User: The target is the head decoration protein from Azospirillum.

Target sequence: MATKSTAVFPQTLVSGNAVTTAANVTLTGTPDNTVPLLTAPSDGAEINGLTVLPCATCAATVAYLYASKDTGTTKRLIAAKLVAATTVSTTAAATAVDFGFSDSNLLLLAGNEQLFVGTSVALAAGFSWHAQGRGYTGSV

Starting nanobody, numbered sequentially along the chain: EVQLQASGGGLVQAGGSLRLSCAASRSVLSFLFTGWYRQAPGKQRELVASIFNGGFTTYPDSVKGRFAISRDNAENTVYLQMNSLKPEDTAVYYCNTYNSDGRDFWGQGTQVTVSS

Modelled complex:
């Protein structure tokens, strides 16, 4: 990812949501069953939150995060988290798994860079993803 | 600026072992991702081991159980232990890091040759 050459300021809220259902088992080359999560604005973004939540009872699953600078043609694996085996019912809720991005530990995205996500185990009800952050804008 | 120095390649008989080292010029705890890739002539570069910031590791099926990635935070070094080597493992091996600031760093490759 290119280093920014012009000072910009975060002024636009950004968020992304995705649901992954089919298993992502190929991690390089052309990763399978990835879902777009978020596209950074043209001046880039800083991501300060990323979580994944199983929407039904699931086996232990690895949640994968990919970055792409070319509209998903090339997806680079950049992070992973274990989602422990989880029981979900009307009396047992899942807890979202946090990738740990925060205002003190940002994930920086170049202009138009995209995030894609995948989960290693299929789940018909899906894994629900949420990302948030701020987009950069240039001075007026 | 992160500089990565890969070493430890060489010629080894099938069934043998090698350990590759990737020395970093900065703390390896600062990387979101560290990985080993390999590339044989005429083939696409493929990931063979990953270690993430929290210490979680992943491997493709082709090397699972034979390769192990680890890190030594005091020496700023990431290792790839390769056991039960096969001629199919012959390739140039590259180490790589990705930082949360979006910067991507690659080491020079080290040749691994496995003879039958």
């Amino acid at each position: 990812m290119a280093t920014k050459s012009t000072a910009v300021f975060p002024q636009t809220l950004v968020s992304g949501n995705a649901v992954t259902t089919a298993a992502n088992v190929t991690l390089t080359g052309t990763p399978d069953n990835t879902v777009p999560l978020l596209t950074a604005p043209s001046d880039g973004a800083e991501i300060n939150g990323l979580t994944v939540l199983p929407c039904a009872t699931c086996a232990a699953t690895v949640a994968y995060l990919y970055a792409s600078k070319d509209t998903g043609t090339t997806k680079r694996l950049i992070a992973a988290k274990l989602v422990a085996a989880t029981t979900v019912s009307t009396t047992a809720a899942a807890t979202a798994v946090d990738f740990g991005f925060s205002d003190s530990n940002l994930l920086l995205l170049a202009g138009n860079e995209q995030l894609f996500v995948g989960t290693s185990v299929a789940l018909a009800a899906g894994f629900s993803w949420h990302a948030q952050g701020r987009g950069y804008t240039g001075s007026v | 600026e992160v500089q990565l120095q890969a070493s430890g390649g060489g010629l080894v008989q099938a069934g043998g072992s090698l350990r590759l080292s990737c020395a970093a010029s900065r703390s390896v705890l600062s990387f979101l991702f560290t990985g080993w890739y390999r590339q044989a002539p005429g083939k696409q570069r493929e990931l063979v081991a990953s270690i993430f910031n929290g210490g979680f590791t992943t491997y493709p099926d082709s090397v699972k159980g034979r390769f192990a990635i680890s890190r030594d935070n005091a020496e700023n070094t990431v290792y790839l232990q390769m056991n039960s080597l096969k001629p199919e493992d012959t390739a140039v091996y590259y180490c790589n890091t990705y930082n949360s600031d979006g910067r991507d760093f690659w080491g020079q490759g080290t040749q691994v040759t496995v003879s039958s």

Every structure here is predicted, and the binding verdicts are computed from those structures rather than measured.

The first candidate is L32Q, in the binder's CDR1, where Leu32 rests against the target's Ile78, Ala79 and Phe101. Is it predicted to bind more strongly or more weakly than the start?

Expert: Far more weakly, and the model finds no reliable placement for it. A polar amide probably suits this greasy patch poorly. The starting design remains the reference, the best so far, on which each candidate is built.

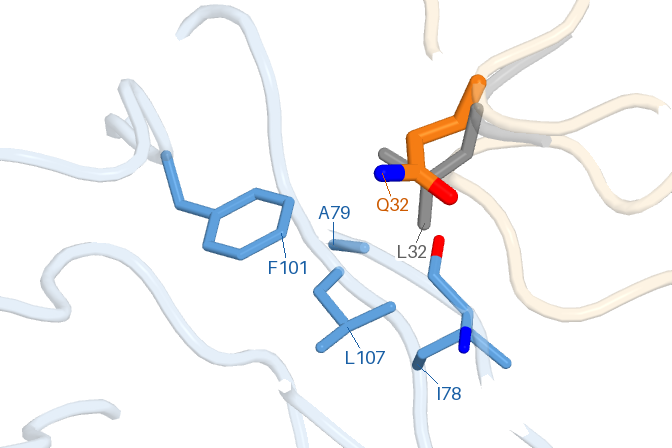
L32Q overlaid on the reference pose near target Ile78, Ala79 and Phe101, with the old side chain gray, the new one orange and target residues blue. These views use one predicted model apiece and draw its polar contacts as dashes; only those that persist from model to model count as bonds in the text.

User: In CDR2, Phe52 lies along the target strand from Leu77 to Ala80. If the reference acquires F52E, which way does predicted binding move?

Expert: Upward. Glu52 keeps Ile78 and Ala79, and its neighbours rearrange. The binder's Phe56 gains target Leu27 and Tyr64, Phe33 trades Ile78 for Arg76, and Leu32 loses Ala79 and Phe101. Removing the ring may let the loops settle differently, though the contacts show no clear role for the charge. F52E joins the reference.

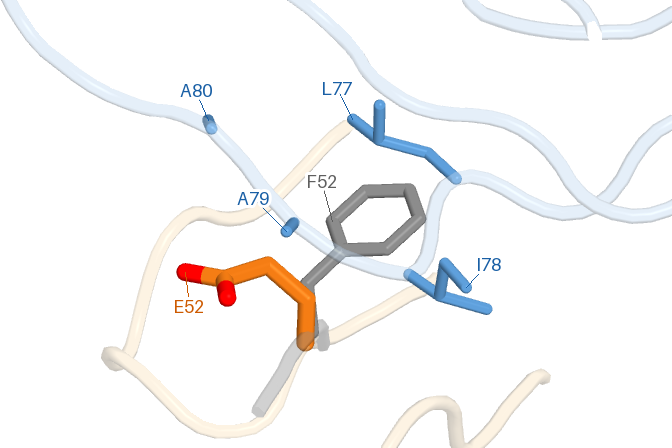
F52E beside target Leu77 to Ala80, with the old binder overlaid on the variant's pose.

User: Phe33, in CDR1, now leans on the target's Arg76 and Leu77. What does F33L do to computed affinity?

Expert: It lowers it sharply, leaving no dependable pose. With the binder seated this way, leucine may be too small to replace the ring against Arg76. Phe33 stays.

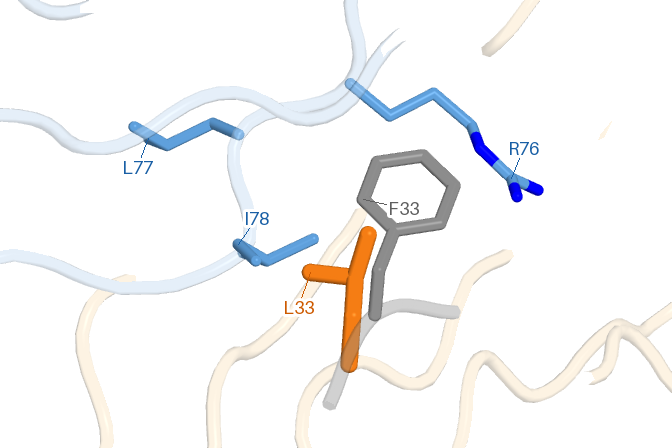
F33L with target Arg76, Leu77 and Ile78.

User: Thr58, in CDR2, touches Leu27 in a target loop. Would T58P be expected to bind less well than the reference?

Expert: Yes, much less well, and no convincing complex forms in the model. Proline removes a backbone NH and restricts the chain, which could distort this edge of CDR2.

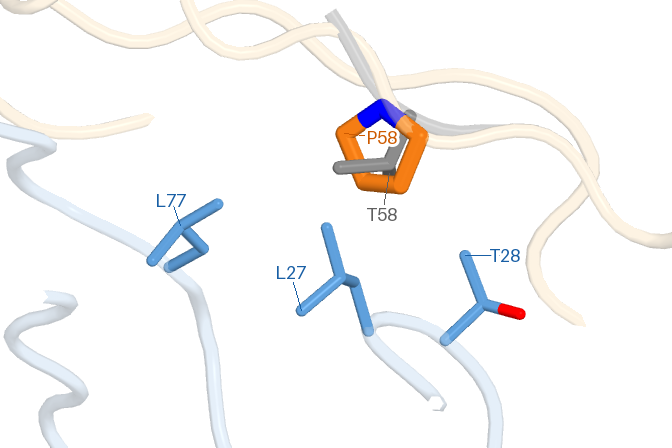
T58P laid onto the reference pose near target Leu27, Thr28 and Leu77.

User: The binder's Glu52 sits against target Ile78 and Ala79. Is the E52D candidate a stronger or weaker binder in the predictions?

Expert: Much weaker, with its position on the target uncertain. Aspartate keeps the charge but is a methylene shorter, so it may offer less packing while holding its carboxylate too near the nonpolar strand. Glu52 is kept.

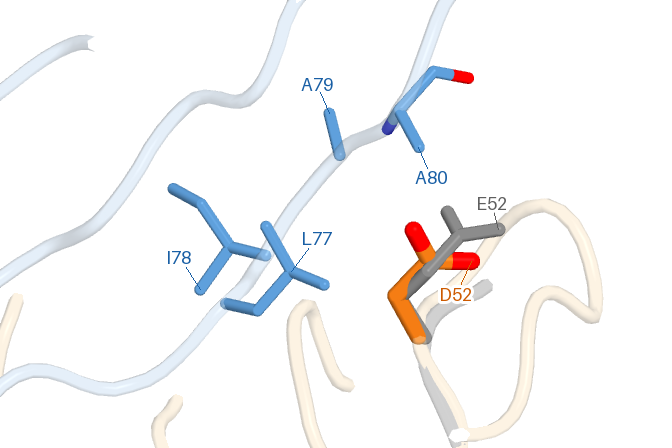
E52D laid onto the reference pose beside target Leu77 to Ala80.

User: Gly102, in CDR3, hydrogen-bonds through its backbone to the target's Lys69 and to the main chain of Leu108. Where would G102P send predicted binding?

Expert: Steeply downward, and the model cannot dock it with confidence. Proline can neither donate a backbone hydrogen bond nor adopt many of glycine's conformations, so it likely disrupts the pairing with Leu108.

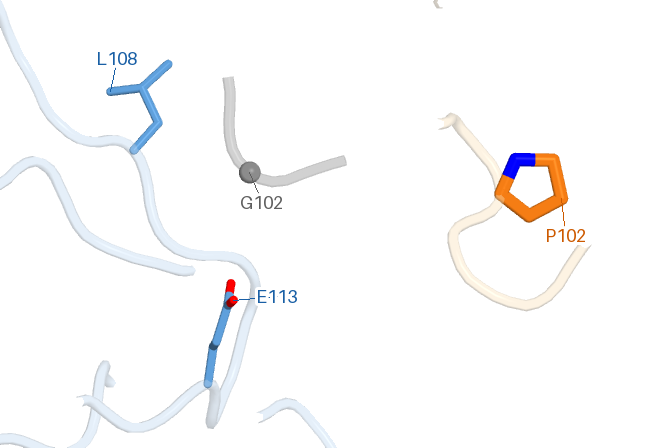
G102P laid onto the reference pose near target Leu108 and Glu113.

User: This candidate combines T58Q, Y59Q and Y98K. In CDR2, Thr58 contacts target Leu27 and Tyr59 only grazes Thr28. In CDR3, Tyr98 nestles among the target's Ala67, Arg76, Ile78 and Glu113, hydrogen-bonding to the last. What happens to modelled affinity?

Expert: It falls a long way, and no trustworthy pose emerges. Lysine would replace a well-packed ring with a positive charge near Arg76, a plausible cause, but the blame cannot be assigned to one mutation. None is carried forward.

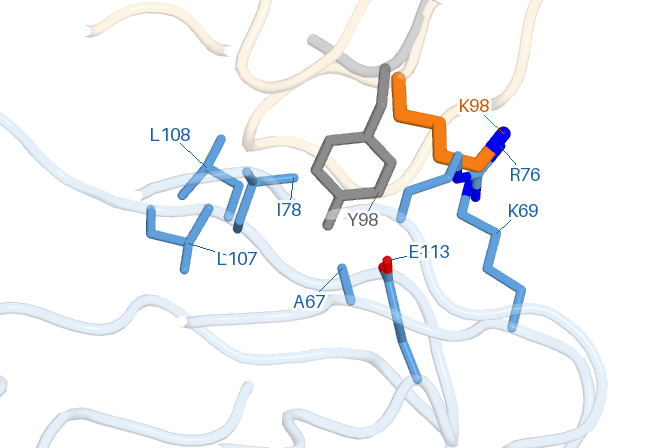
Y98K laid onto the reference pose among target Ala67, Arg76, Ile78 and Glu113.

User: Back at the binder's Thr58, against target Leu27, would T58R be predicted to bind less well?

Expert: Yes, far less well, with no settled binding mode. A long, charged side chain probably fits badly where compact threonine meets a hydrophobic partner.

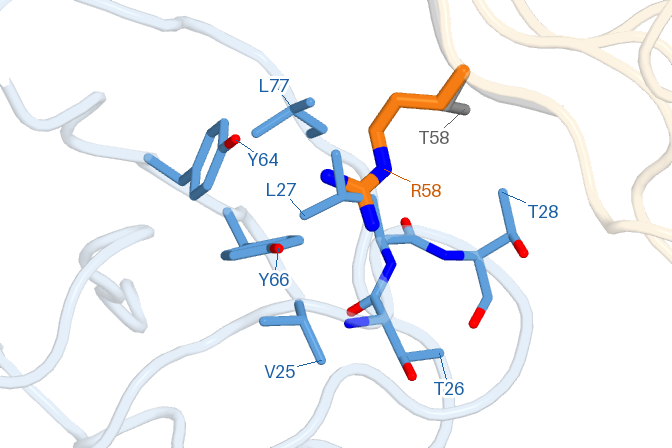
T58R laid onto the reference pose near target Leu27, Tyr64 and Leu77.

User: Ser100, in CDR3, pairs its backbone with that of target Leu108. Does S100W come out stronger or weaker in the model?

Expert: Weaker. Trp100 preserves the backbone bond and adds packing against the target's Phe101 and Asn105, so the contacts don't explain the decline. The bulky ring may be awkward to accommodate, and Ser100 stays.

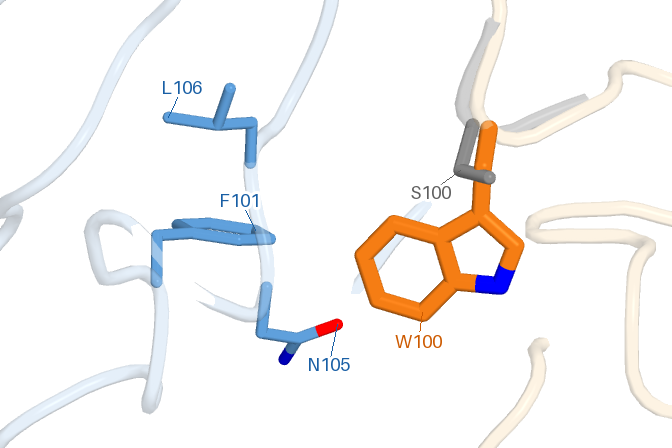
S100W with target Phe101, Asn105 and Leu106.

User: Suppose the binder's Phe33, on target Arg76 and Leu77, takes the mutation F33I. Which direction is binding expected to move?

Expert: Downward. Ile33 meets Ile78 instead, and the binder shifts. Its Leu32 regains target Phe101, framework Tyr37 hydrogen-bonds to Arg76, and Glu52 forms a salt bridge with Lys81. However, Glu52 leaves Ile78 and Ala79, and Phe56 leaves Leu27. The gains apparently fail to cover the lost packing, so the reference is unchanged.

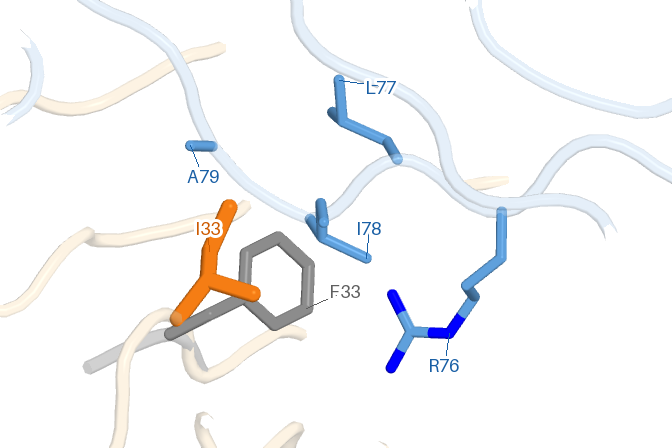
F33I beside target Arg76 to Ala79, with the old binder overlaid on the variant's pose.

User: What does E52M do to predicted affinity, given that the binder's Glu52 lies against target Ile78 and Ala79?

Expert: It reduces it greatly, and the complex becomes uncertain. Methionine looks suited to those nonpolar partners, so the contacts offer no explanation. Since aspartate also fares badly, glutamate's combination of length and charge may be what sets it apart.

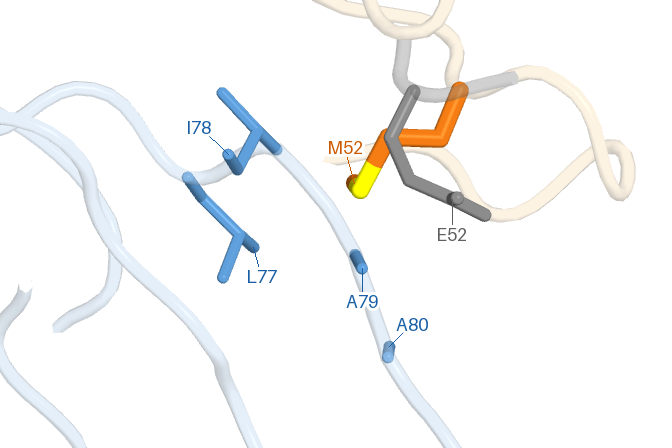
E52M with target Leu77 to Ala80.

User: Y98M replaces the CDR3 tyrosine that contacts target Ala67, Arg76 and Ile78 and hydrogen-bonds to Glu113. Would it bind less well in the model?

Expert: Yes, by a wide margin, with no credible pose. Methionine is hydrophobic but lacks both the flat ring and the hydroxyl. This mutation comes alone, so it suggests that the tyrosine itself matters.

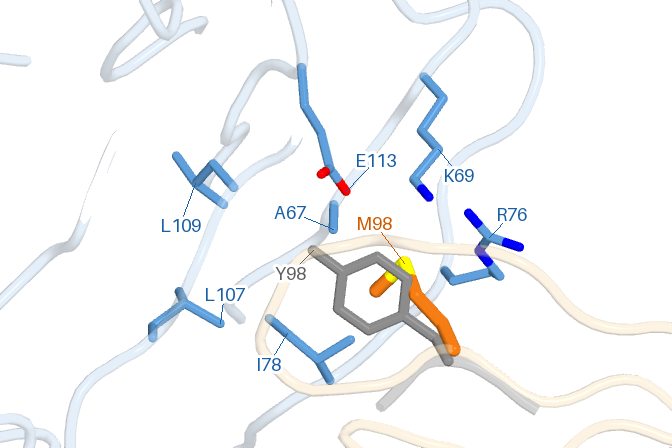
Y98M laid onto the reference pose among target Ala67, Arg76, Ile78 and Glu113.

User: The binder's Gly102 bonds through its backbone to target Lys69 and Leu108. Is G102D computed to be stronger or weaker?

Expert: Weaker. Asp102 makes a salt bridge with Lys69 and touches Ala110, but the backbone bonds disappear. As with proline, the loop seems to need glycine's freedom, and an exposed ion pair is probably poor compensation.

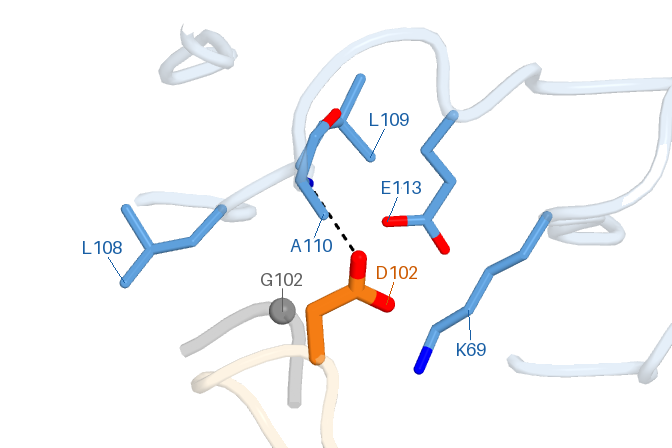
G102D with target Lys69, Leu108 and Ala110.

User: Asn53, in CDR2, just brushes target Ile78. If the reference takes on N53Q, which way does modelled binding go?

Expert: Up. Gln53 has no consistent contact with the target, so the contacts don't account for the gain, which might come from the loop's own shape. The reference now carries F52E and N53Q.

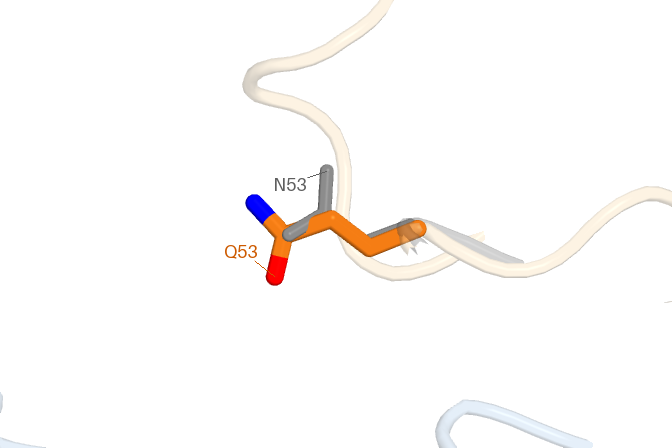
N53Q, with no target residue near enough to be drawn.

User: Now take F33L, F56L and T58V together. In this reference, Phe33 contacts target Arg76, CDR2's Phe56 contacts Leu27, Tyr64, Leu77 and Ala80, and Thr58 contacts Leu27. What is the predicted effect on affinity?

Expert: It rises, and all three mutations enter the reference. The binder reseats itself, with Leu33 on target Leu77 and Ile78, Leu56 on Ala80, Lys81 and Leu82, and Val58 on Tyr64. Its Leu32 swaps Ile78 for Phe101, Glu52 leaves Ile78 and Ala79, and the framework joins in, with Tyr37 hydrogen-bonding to Arg76 and Leu47 meeting Leu27.

Smaller nonpolar side chains may fit this shifted pose well together, but none can take the credit alone. F33L does badly by itself in the earlier reference, so its effect evidently depends on its surroundings.

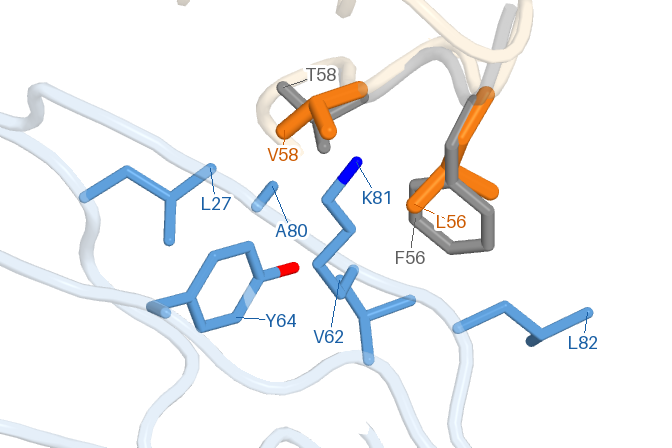
F56L and T58V near target Tyr64, Ala80, Lys81 and Leu82, with the old binder overlaid on the variant's pose.

User: Another candidate has L32Y, L56D and Y98P. The binder's Leu32 touches target Phe101, Leu56 covers Ala80 to Leu82, and Tyr98 lies on Arg76 and Ile78. Would it be expected to bind less well?

Expert: Yes, far less well, and the model cannot place it reliably. Tyrosine may crowd position 32, aspartate brings charge to a largely nonpolar contact, and proline removes the ring at 98 while constraining the backbone. Their effects cannot be separated, and none is kept.

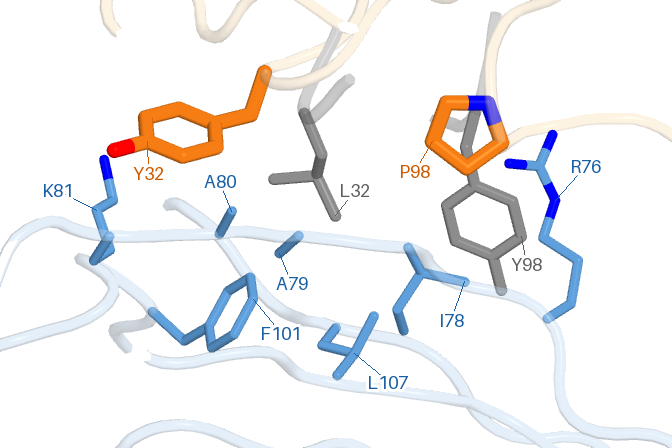
L32Y and Y98P laid onto the reference pose near target Arg76, Ile78 and Phe101.

User: Which design is best overall, and what does this target want from a binder?

Expert: The best carries F33L, F52E, N53Q, F56L and T58V. It has a confidently modelled interface and is predicted to bind far better than the start.

Final sequence: EVQLQASGGGLVQAGGSLRLSCAASRSVLSFLLTGWYRQAPGKQRELVASIEQGGLTVYPDSVKGRFAISRDNAENTVYLQMNSLKPEDTAVYYCNTYNSDGRDFWGQGTQVTVSS

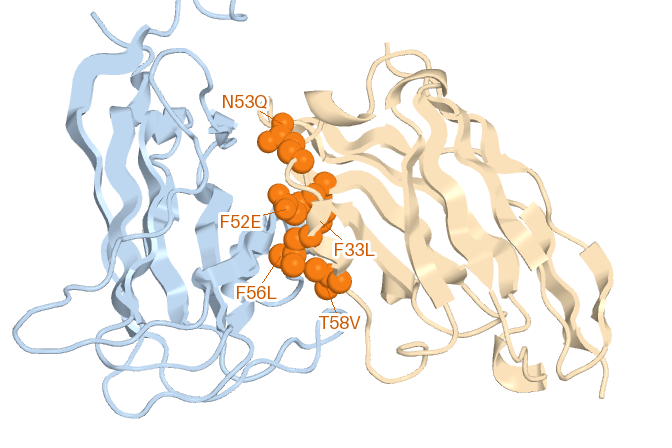
The final complex, with the target pale blue, the binder pale orange and side chains that differ from the start as orange spheres.

The predictions favor a binder that covers the target strand from Arg76 to Leu82 and its nonpolar surroundings. Moderately sized hydrophobic side chains do much of this, with the binder's Leu32 on target Phe101, Leu33 on Leu77 and Ile78, Leu47 on Leu27, Leu56 on Ala80 to Leu82, and Val58 on Tyr64. The residues at 33, 56 and 58 are supported only as a set.

Polar partners complete the modelled interface. Target Arg76 takes hydrogen bonds from the binder's Tyr37 and Asn96 and a salt bridge from Asp104, though these positions are never varied. Tyr98 lays its ring against Arg76 and Ile78, and Ser100 bonds to the backbone of target Leu106 and Leu108. Glutamate is the preferred residue among those tried at 52, where it ends up paired with Lys81, and glutamine is favored over asparagine at 53 for unclear reasons.

The predictions argue against glutamine at 32, aspartate or methionine at 52, proline or arginine at 58, tryptophan at 100, and giving up Tyr98 or Gly102. They favor well-fitting side chains and intact backbone pairing over extra bulk or a salt bridge gained at the cost of existing contacts.